The target is 5' nucleotidase, deoxy (pyrimidine), type C protein (NT5C) from Mycobacteriales.

Target sequence: MSPTPIWLLDFDGVLNALSKAGGTSYWSDWRSARIDHPHGETNRKGNVIRLPLLWSDTVIAAVDDAVTAGVDVRWLSTWRGDTERLLDVIPGLPELPWLDESILETTAADGLDPSERMYSGPWKVEVAKAYVPDDAPLLWTEDAFEVDVLSESWRRARTGPTTFLRPHPMQGLIRKHVATIEEWVADYAG

Starting minibinder sequence: MTALELKLEFKRQFKEKHPGLPRDLSVSIQPDGSVYVKFPGIWEEVTEDNIEEVIKIIEKMYY

Structure prediction before any mutation:
């Protein structure tokens, strides 16, 4: 029995481009919306902060296609469970399970305070190691250089095929990344 | 100042003005040693000379 392929998916800088200029150059189906801050943070005027979301419907469809093909697509994002709120705003986005540090019994064992959340890489790498079976095909889309660097040794030591895509955060995933994702899904989900 | 010292200094100054550090704000060191702050709608380089300006960009957009 072949192990289920797993796609670890970040949101900001991957699906959610951090600049309008980055997306409109690559996508004719560029979309925008605003979402209330998931924790209700307010500005000085007492209004809930609204966060810009900028995405391509083609990229969203690639996520949905992977789920339909049987890929275990999971959020590995600083949004953690707040990604559930994206379903109300991004048409076509499938409901995905999400990961956070709770699968690690010793996340705080380093003696590191919230400043280690400043290093989004350490917790994401430890969660990936804990969740992903060594022989499962892995696709990891993540814009953070620190995650790339800190996970490299582990990724190379895995027995399963591993693909790490690091888009530029101002653009998020672009057409070449989607093509790679489609090939990966065809190779391992069928 | 090293990239790590700069990252920590940015976070110190931001926390001084906004005692809760948002979960979704991150400060990332790039392959060439440059330092960027990341937040929805924000991708801004941080240097020793521009910390206050970058904080104001975040504040103007969100706080």
């Amino acid at each position: 029995m072949s192990p289920t392929p797993i796609w670890l998916l970040d949101f900001d800088g991957v699906l959610n481009a951090l600049s309008k200029a980055g997306g409109t150059s690559y996508w004719s189906d560029w979309r925008s919306a605003r979402i209330d801050h998931p924790h209700g943070e307010t500005n000085r005027k007492g209004n809930v902060i609204r966060l810009p979301l900028l995405w391509s419907d083609t990229v969203i469809a690639a996520v949905d296609d992977a789920v339909t093909a049987g890929v275990d697509v999971r959020w590995l994002s600083t949004w953690r469970g707040d990604t559930e709120r994206l379903l109300d705003v991004i048409p076509g986005l499938p409901e995905l399970p999400w990961l956070d540090e709770s699968i690690l019994e010793t996340t705080a064992a380093d003696g590191l305070d919230p400043s280690e959340r400043m290093y989004s890489g350490p917790w994401k790498v430890e969660v990936a190691k804990a969740y992903v079976p060594d022989d499962a095909p892995l696709l990891w889309t993540e814009d953070a250089f620190e995650v790339d660097v800190l996970s490299e040794s582990w990724r190379r030591a895995r027995t399963g095929p591993t693909t790490f895509l690091r888009p530029h955060p101002m653009q998020g995933l672009i057409r070449k990344h989607v093509a790679t994702i489609e090939e990966w899904v065809a190779d391992y989900a069928g | 100042m090293t990239a790590l010292e700069l990252k920590l200094e940015f976070k110190r100054q931001f926390k001084e003005k906004h005692p809760g550090l948002p979960r979704d704000l991150s400060v990332s060191i790039q392959p060439d040693g440059s330092v960027y702050v990341k937040f929805p709608g924000i991708w801004e380089e941080v240097t020793e000379d521009n910390i206050e300006e970058v904080i104001k960009i975040i504040e103007k957009m969100y706080y």

Every structure and effect described here is a computed prediction, not a measurement.

Should P31Y and Y62F be made together, predicted recognition of the target deteriorates sharply. In the starting binder, loop residue Pro31 rests on the target's Phe145, and Tyr62 in the third helix lies against the target's Ile49, Leu51 and Pro52. The variant cannot be placed reliably, so neither mutation can be blamed alone. The starting design remains the running best.

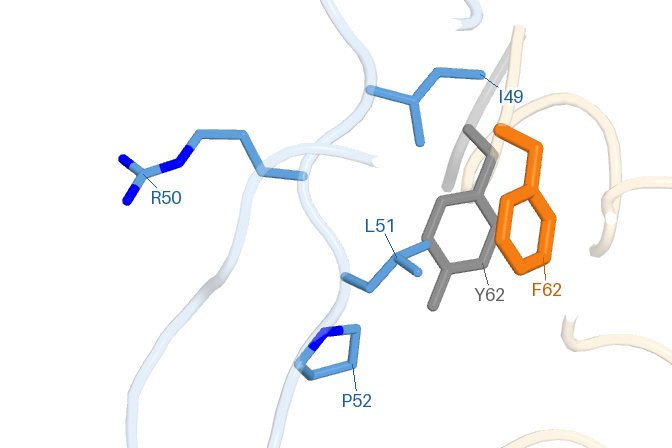
Y62F overlaid on the earlier design's pose, with the old side chain gray, the new one orange, and target residues Ile49, Arg50, Leu51 and Pro52 blue. Dashes in these pictures mark polar contacts in a single prediction; the discussion ignores those that don't recur across predictions.

The P40I variant is predicted to bind less strongly than the running best and is set aside. The binder's Pro40 sits in a loop against the target's Leu51 and Pro52, whereas isoleucine yields no dependable binding geometry. Both are nonpolar, so proline's compact ring or its restraint of the backbone may be what matters.

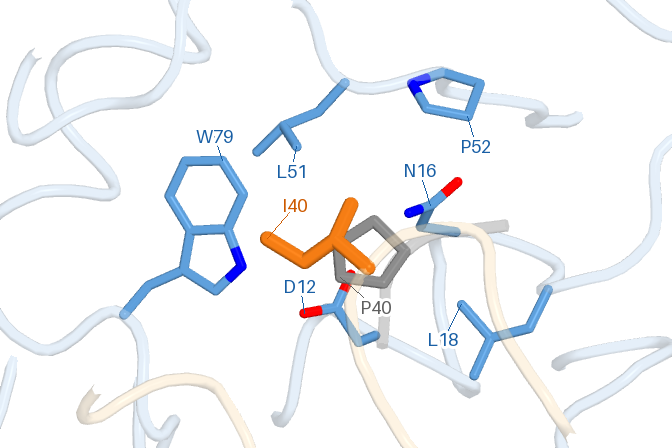
P40I among target residues including Asp12, Leu18, Leu51 and Pro52.

Given L4V, modelled binding stays about level. Neither leucine nor the smaller valine makes lasting contact with the target from this spot in the first helix, which may explain the indifference. Leucine stays.

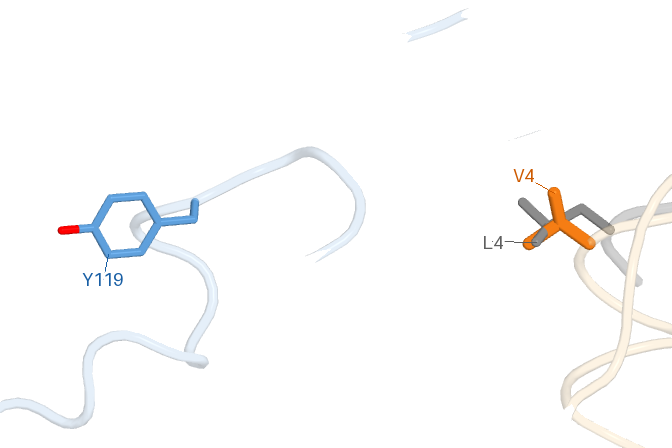
L4V with the target's Tyr119.

L4D with P40D is expected to leave the binder holding the target far less tightly, and both are discarded. The binder's Leu4 has no stable contact to lose, but replacing its Pro40 puts a charge where a ring met the target's nonpolar Leu51 and Pro52. That mismatch is a plausible cause, though the variant has no reliable placement to confirm it.

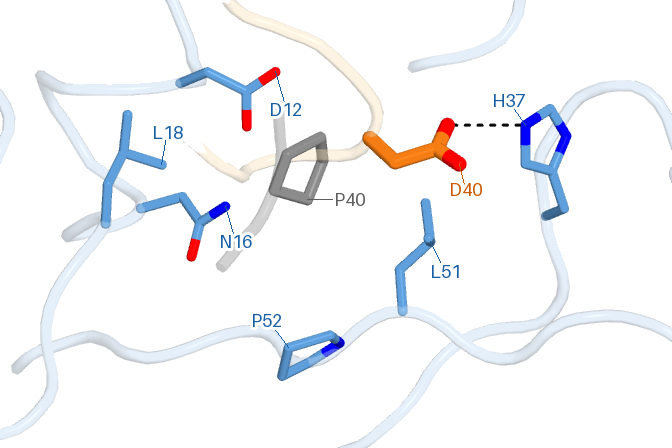
P40D among target residues including Asp12, Leu18, Leu51 and Pro52.

Incorporating L4D and S28R hardly alters predicted affinity, and neither is kept. The binder's Asp4 stays free of the target. In the first strand, Ser28 grazes the target's Glu146, while Arg28 grazes its Asp143 and Ala144, and the binder's Lys38 loses a salt bridge to the target's Asp10. Since L4D is tolerated here, P40D is the likelier cause of the previous loss.

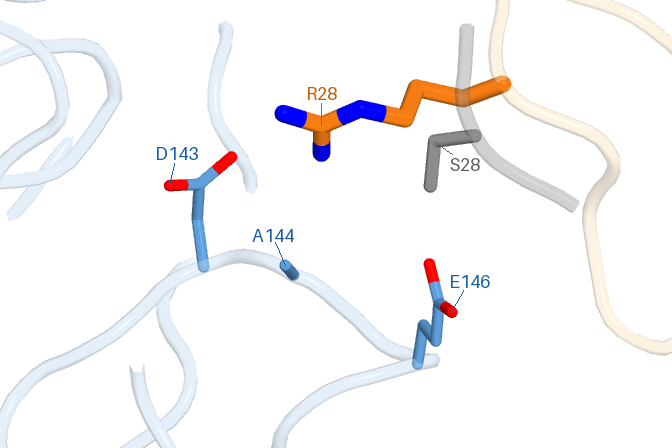
S28R with target residues Asp143, Ala144 and Glu146.

Should R23K and W43Y be made, computed recognition continues essentially unaltered, so the running best stands. In the second helix, lysine gives up arginine's salt bridge to the target's Asp82 and hydrogen bond to its His39, but also avoids the like charge of its Arg80, perhaps an even trade. In the third strand, tyrosine keeps tryptophan's contacts with the target's His168, Pro169 and Met170 but loses its Leu18.

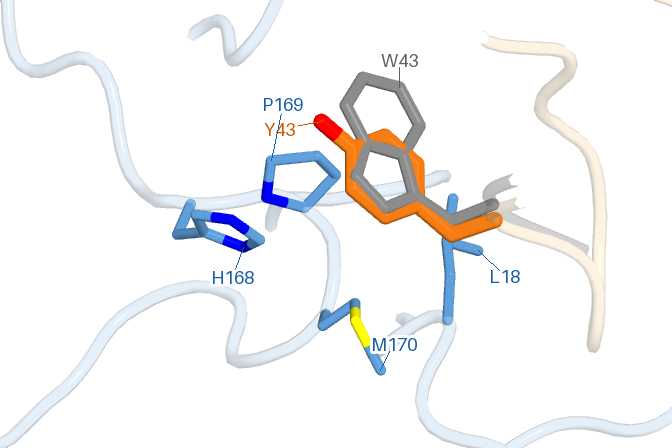
W43Y with target residues Leu18, His168, Pro169 and Met170.

The variant with K11R and D24Y seems, in the prediction, to bind far more strongly and becomes the running best. The binder's Asp24 only skimmed the surface, whereas Tyr24 nestles among the target's Pro38, Leu51, Thr78, Trp79 and Asp82, and hydrogen bonds to that aspartate. An aromatic ring plausibly suits this partly nonpolar, acidic site better than a negative charge. Binder position 11 also shifts from the target's Met118 to its Glu116, so the gain belongs to the pair.

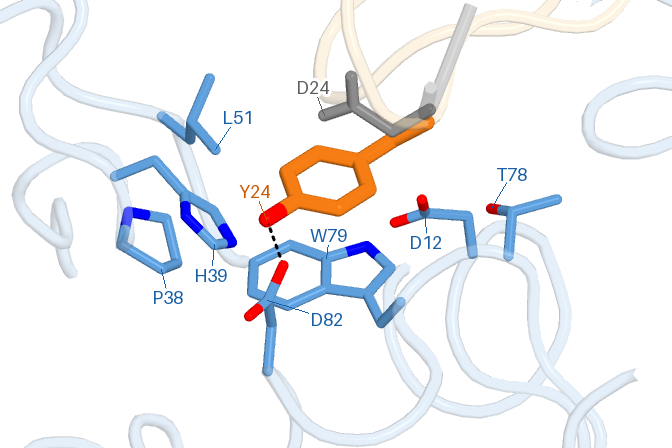
D24Y among target residues including Pro38, Leu51, Thr78, Trp79 and Asp82.

Given Y24F, predicted binding drops, so tyrosine stays. Phenylalanine still lies against the target's Pro38, Leu51 and Trp79, but loses contact with its Thr78 and the hydrogen bond to its Asp82. Because the two side chains differ only by a hydroxyl, the comparison suggests that this group contributes beyond what the ring provides.

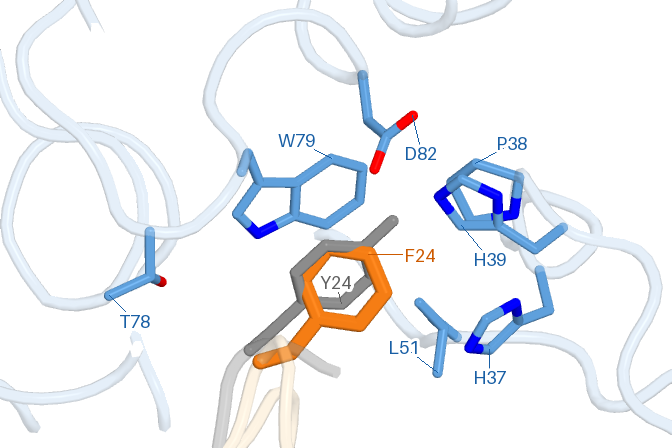
Y24F among target residues including His37, Pro38, Leu51, Trp79 and Asp82.

R23K on its own is expected to leave the binder attached about as tightly, and it is not adopted. In the running best, Arg23 leans on the target's His37 and His39. Lysine keeps the latter contact and forms a salt bridge with the target's Asp82, so either positive side chain appears to serve.

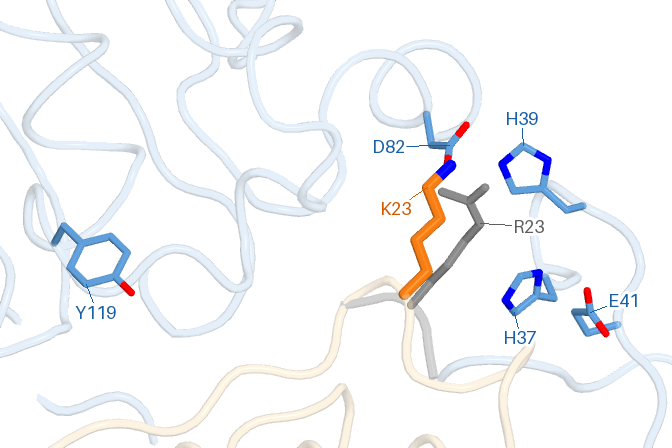
R23K near target residues including His37, His39 and Asp82.

Incorporating P22A and Y62H boosts predicted affinity, and both are carried forward. Binder position 22 has no persistent target contact before or after, though alanine generally suits a helix. His62 retains the target's Leu51 and Pro52 but releases its Ile49, which the binder's Leu21 now meets. The binder's Gly20 also gains a backbone hydrogen bond to the target's His37. The interface seems to resettle, and neither mutation can be credited separately.

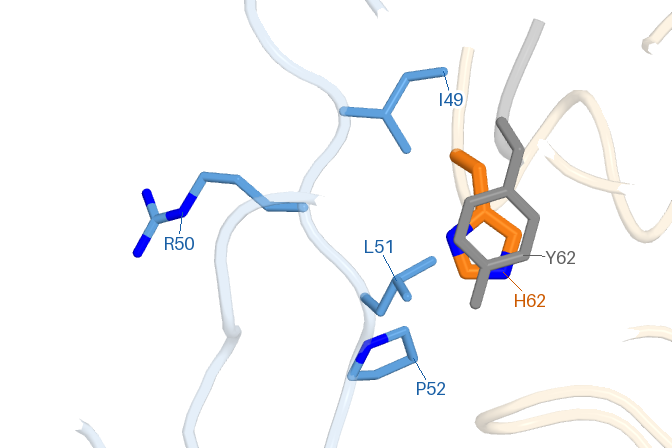
Y62H with target residues Ile49, Arg50, Leu51 and Pro52.

Should W43L be made, modelled recognition deteriorates, so tryptophan is retained. Leucine still reaches the target's Pro169 and Met170 but no longer its His168. Tyrosine was tolerated here earlier alongside R23K, which suggests that this patch prefers a broad aromatic face to a smaller aliphatic group.

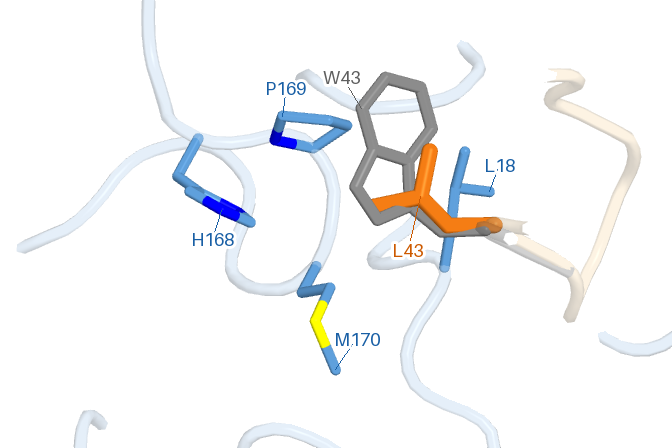
W43L with target residues Leu18, His168, Pro169 and Met170.

The F39L variant is predicted to bind more strongly than the running best and takes its place. In the second strand, Phe39 pressed on the target's Leu51, while leucine merely brushes its Leu18. Elsewhere, the binder's Arg23 and Tyr24 gain backbone hydrogen bonds to the target's Arg80 and Thr78, respectively. The smaller side chain may help indirectly by letting the second helix seat better.

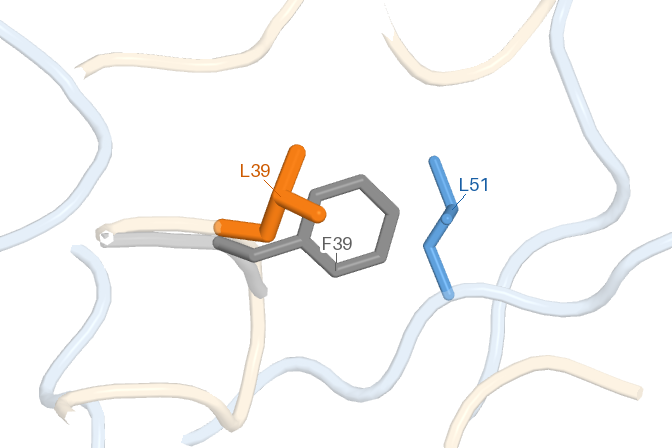
F39L with the target's Leu51.

Given L8M and P31L, computed binding stays roughly level, and neither is kept. The binder's Met8 reaches the target's Tyr119, where leucine had no regular partner, and the binder's Leu31 covers the target's Phe145 as proline did. An added contact evidently need not bring a net gain.

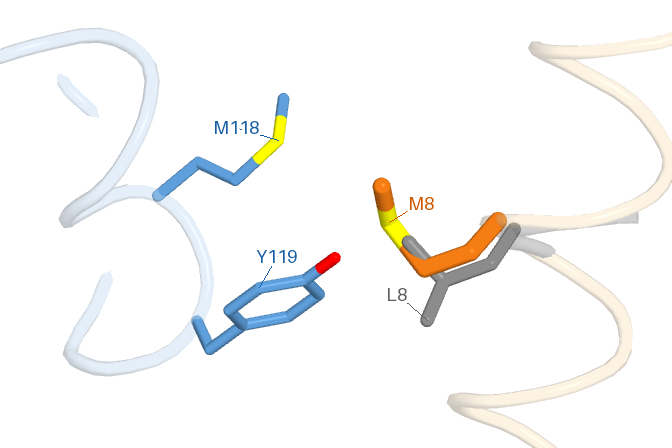
L8M with target residues Met118 and Tyr119.

K7A with I42L is expected to leave the binder gripping the target less tightly, so both are dropped. Alanine removes the salt bridge from Lys7 in the first helix to the target's Glu146, while binder position 42 only grazes the target's Leu18 either way. Backbone hydrogen bonds to the target's Arg34 and Arg80 also vanish. The lost charge pair is the likelier cause, although it is not tested alone.

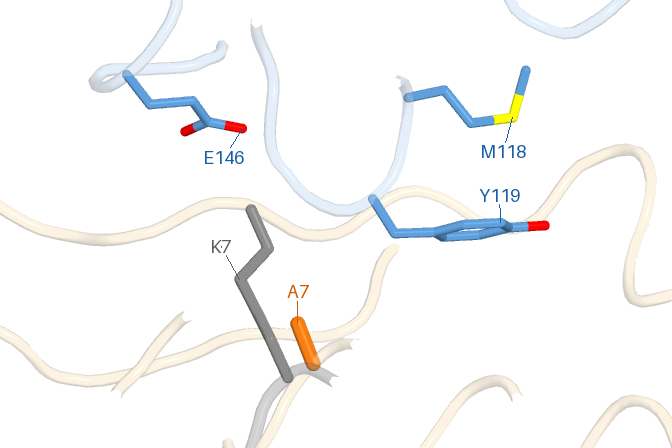
K7A with target residues Met118, Tyr119 and Glu146.

Incorporating L4Y and K38Q does not appreciably alter predicted affinity, and the running best stands. Tyrosine loses the contact that the binder's Leu4 now makes with the target's Met118. In the second strand, glutamine replaces lysine's salt bridges to the target's Asp10 and Asp143 with a hydrogen bond to the latter, while still touching its Leu18. The contacts do not readily explain why these losses cost so little.

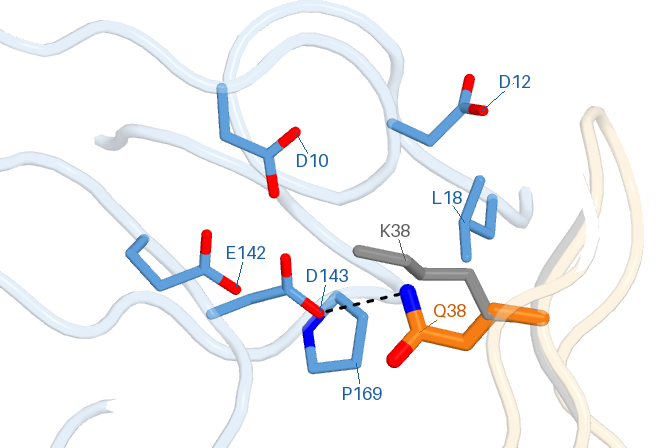
K38Q among target residues including Asp10, Asp12, Leu18 and Asp143.

Should L25F be made, predicted recognition deteriorates, and leucine is kept. This binder loop residue goes from lightly touching the target's Thr78 to lying against its Tyr119. The new contact does not account for the decline, though the bulkier ring might strain the loop beside the binder's Tyr24.

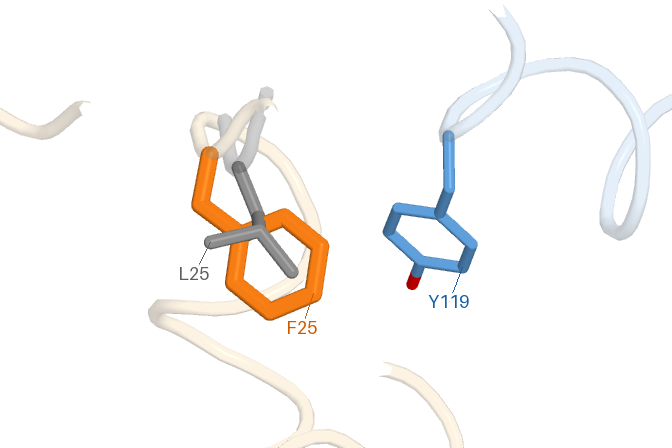
L25F with the target's Tyr119.

The variant with R23A and H62F seems, as modelled, to bind about as strongly as the running best and does not replace it. Alanine forfeits arginine's salt bridge to the target's Asp82 and contact with its His39. Phenylalanine lies along the target's Arg50, Leu51 and Pro52, and the binder's Tyr63 gains a hydrogen bond to the target's Glu41. Gains and losses may cancel.

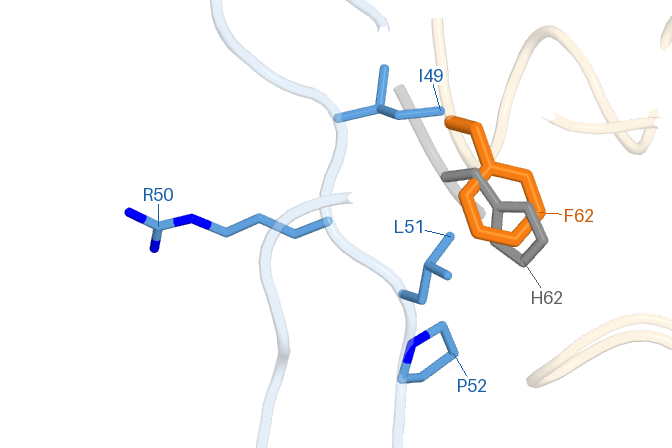
H62F with target residues Ile49, Arg50, Leu51 and Pro52.

The best design overall carries K11R, P22A, D24Y, F39L and Y62H. Its interface is confidently modelled, and it is predicted to bind far better than the start.

Final sequence: MTALELKLEFRRQFKEKHPGLARYLSVSIQPDGSVYVKLPGIWEEVTEDNIEEVIKIIEKMHY

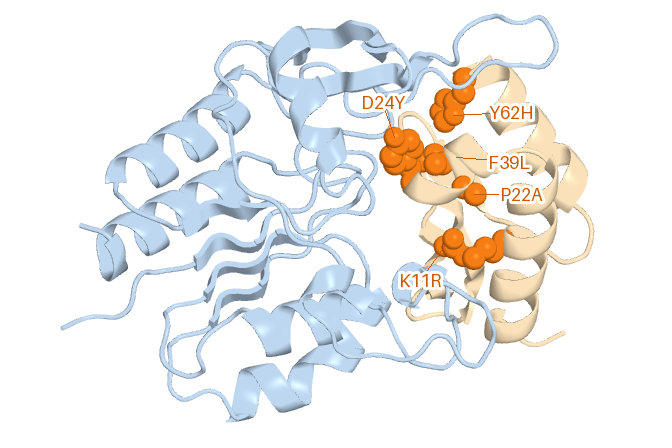
The whole final complex, with the target pale blue, the binder pale orange and side chains that differ from the start as orange spheres.

Against this target, the predictions favor a tyrosine at binder position 24, with its ring against the target's Pro38, Leu51 and Trp79 and its hydroxyl available to the target's Asp82. They also favor proline at binder position 40 beside the target's Leu51 and Pro52, an aromatic side chain at 43 over the target's Pro169 and Met170, and probably a positive charge at 7 opposite the target's Glu146. Leucine is preferred at binder position 39, and histidine at 62 does well in combination with alanine at 22.

Binder positions 23, 31 and 38 also contact the target but accept some substitutions, the latter two tested only in pairs. The changes to avoid in the binder are replacing Pro40, removing the hydroxyl of Tyr24, shrinking Trp43 to leucine, placing phenylalanine at 25 or 39, and combining P31Y with Y62F or K7A with I42L.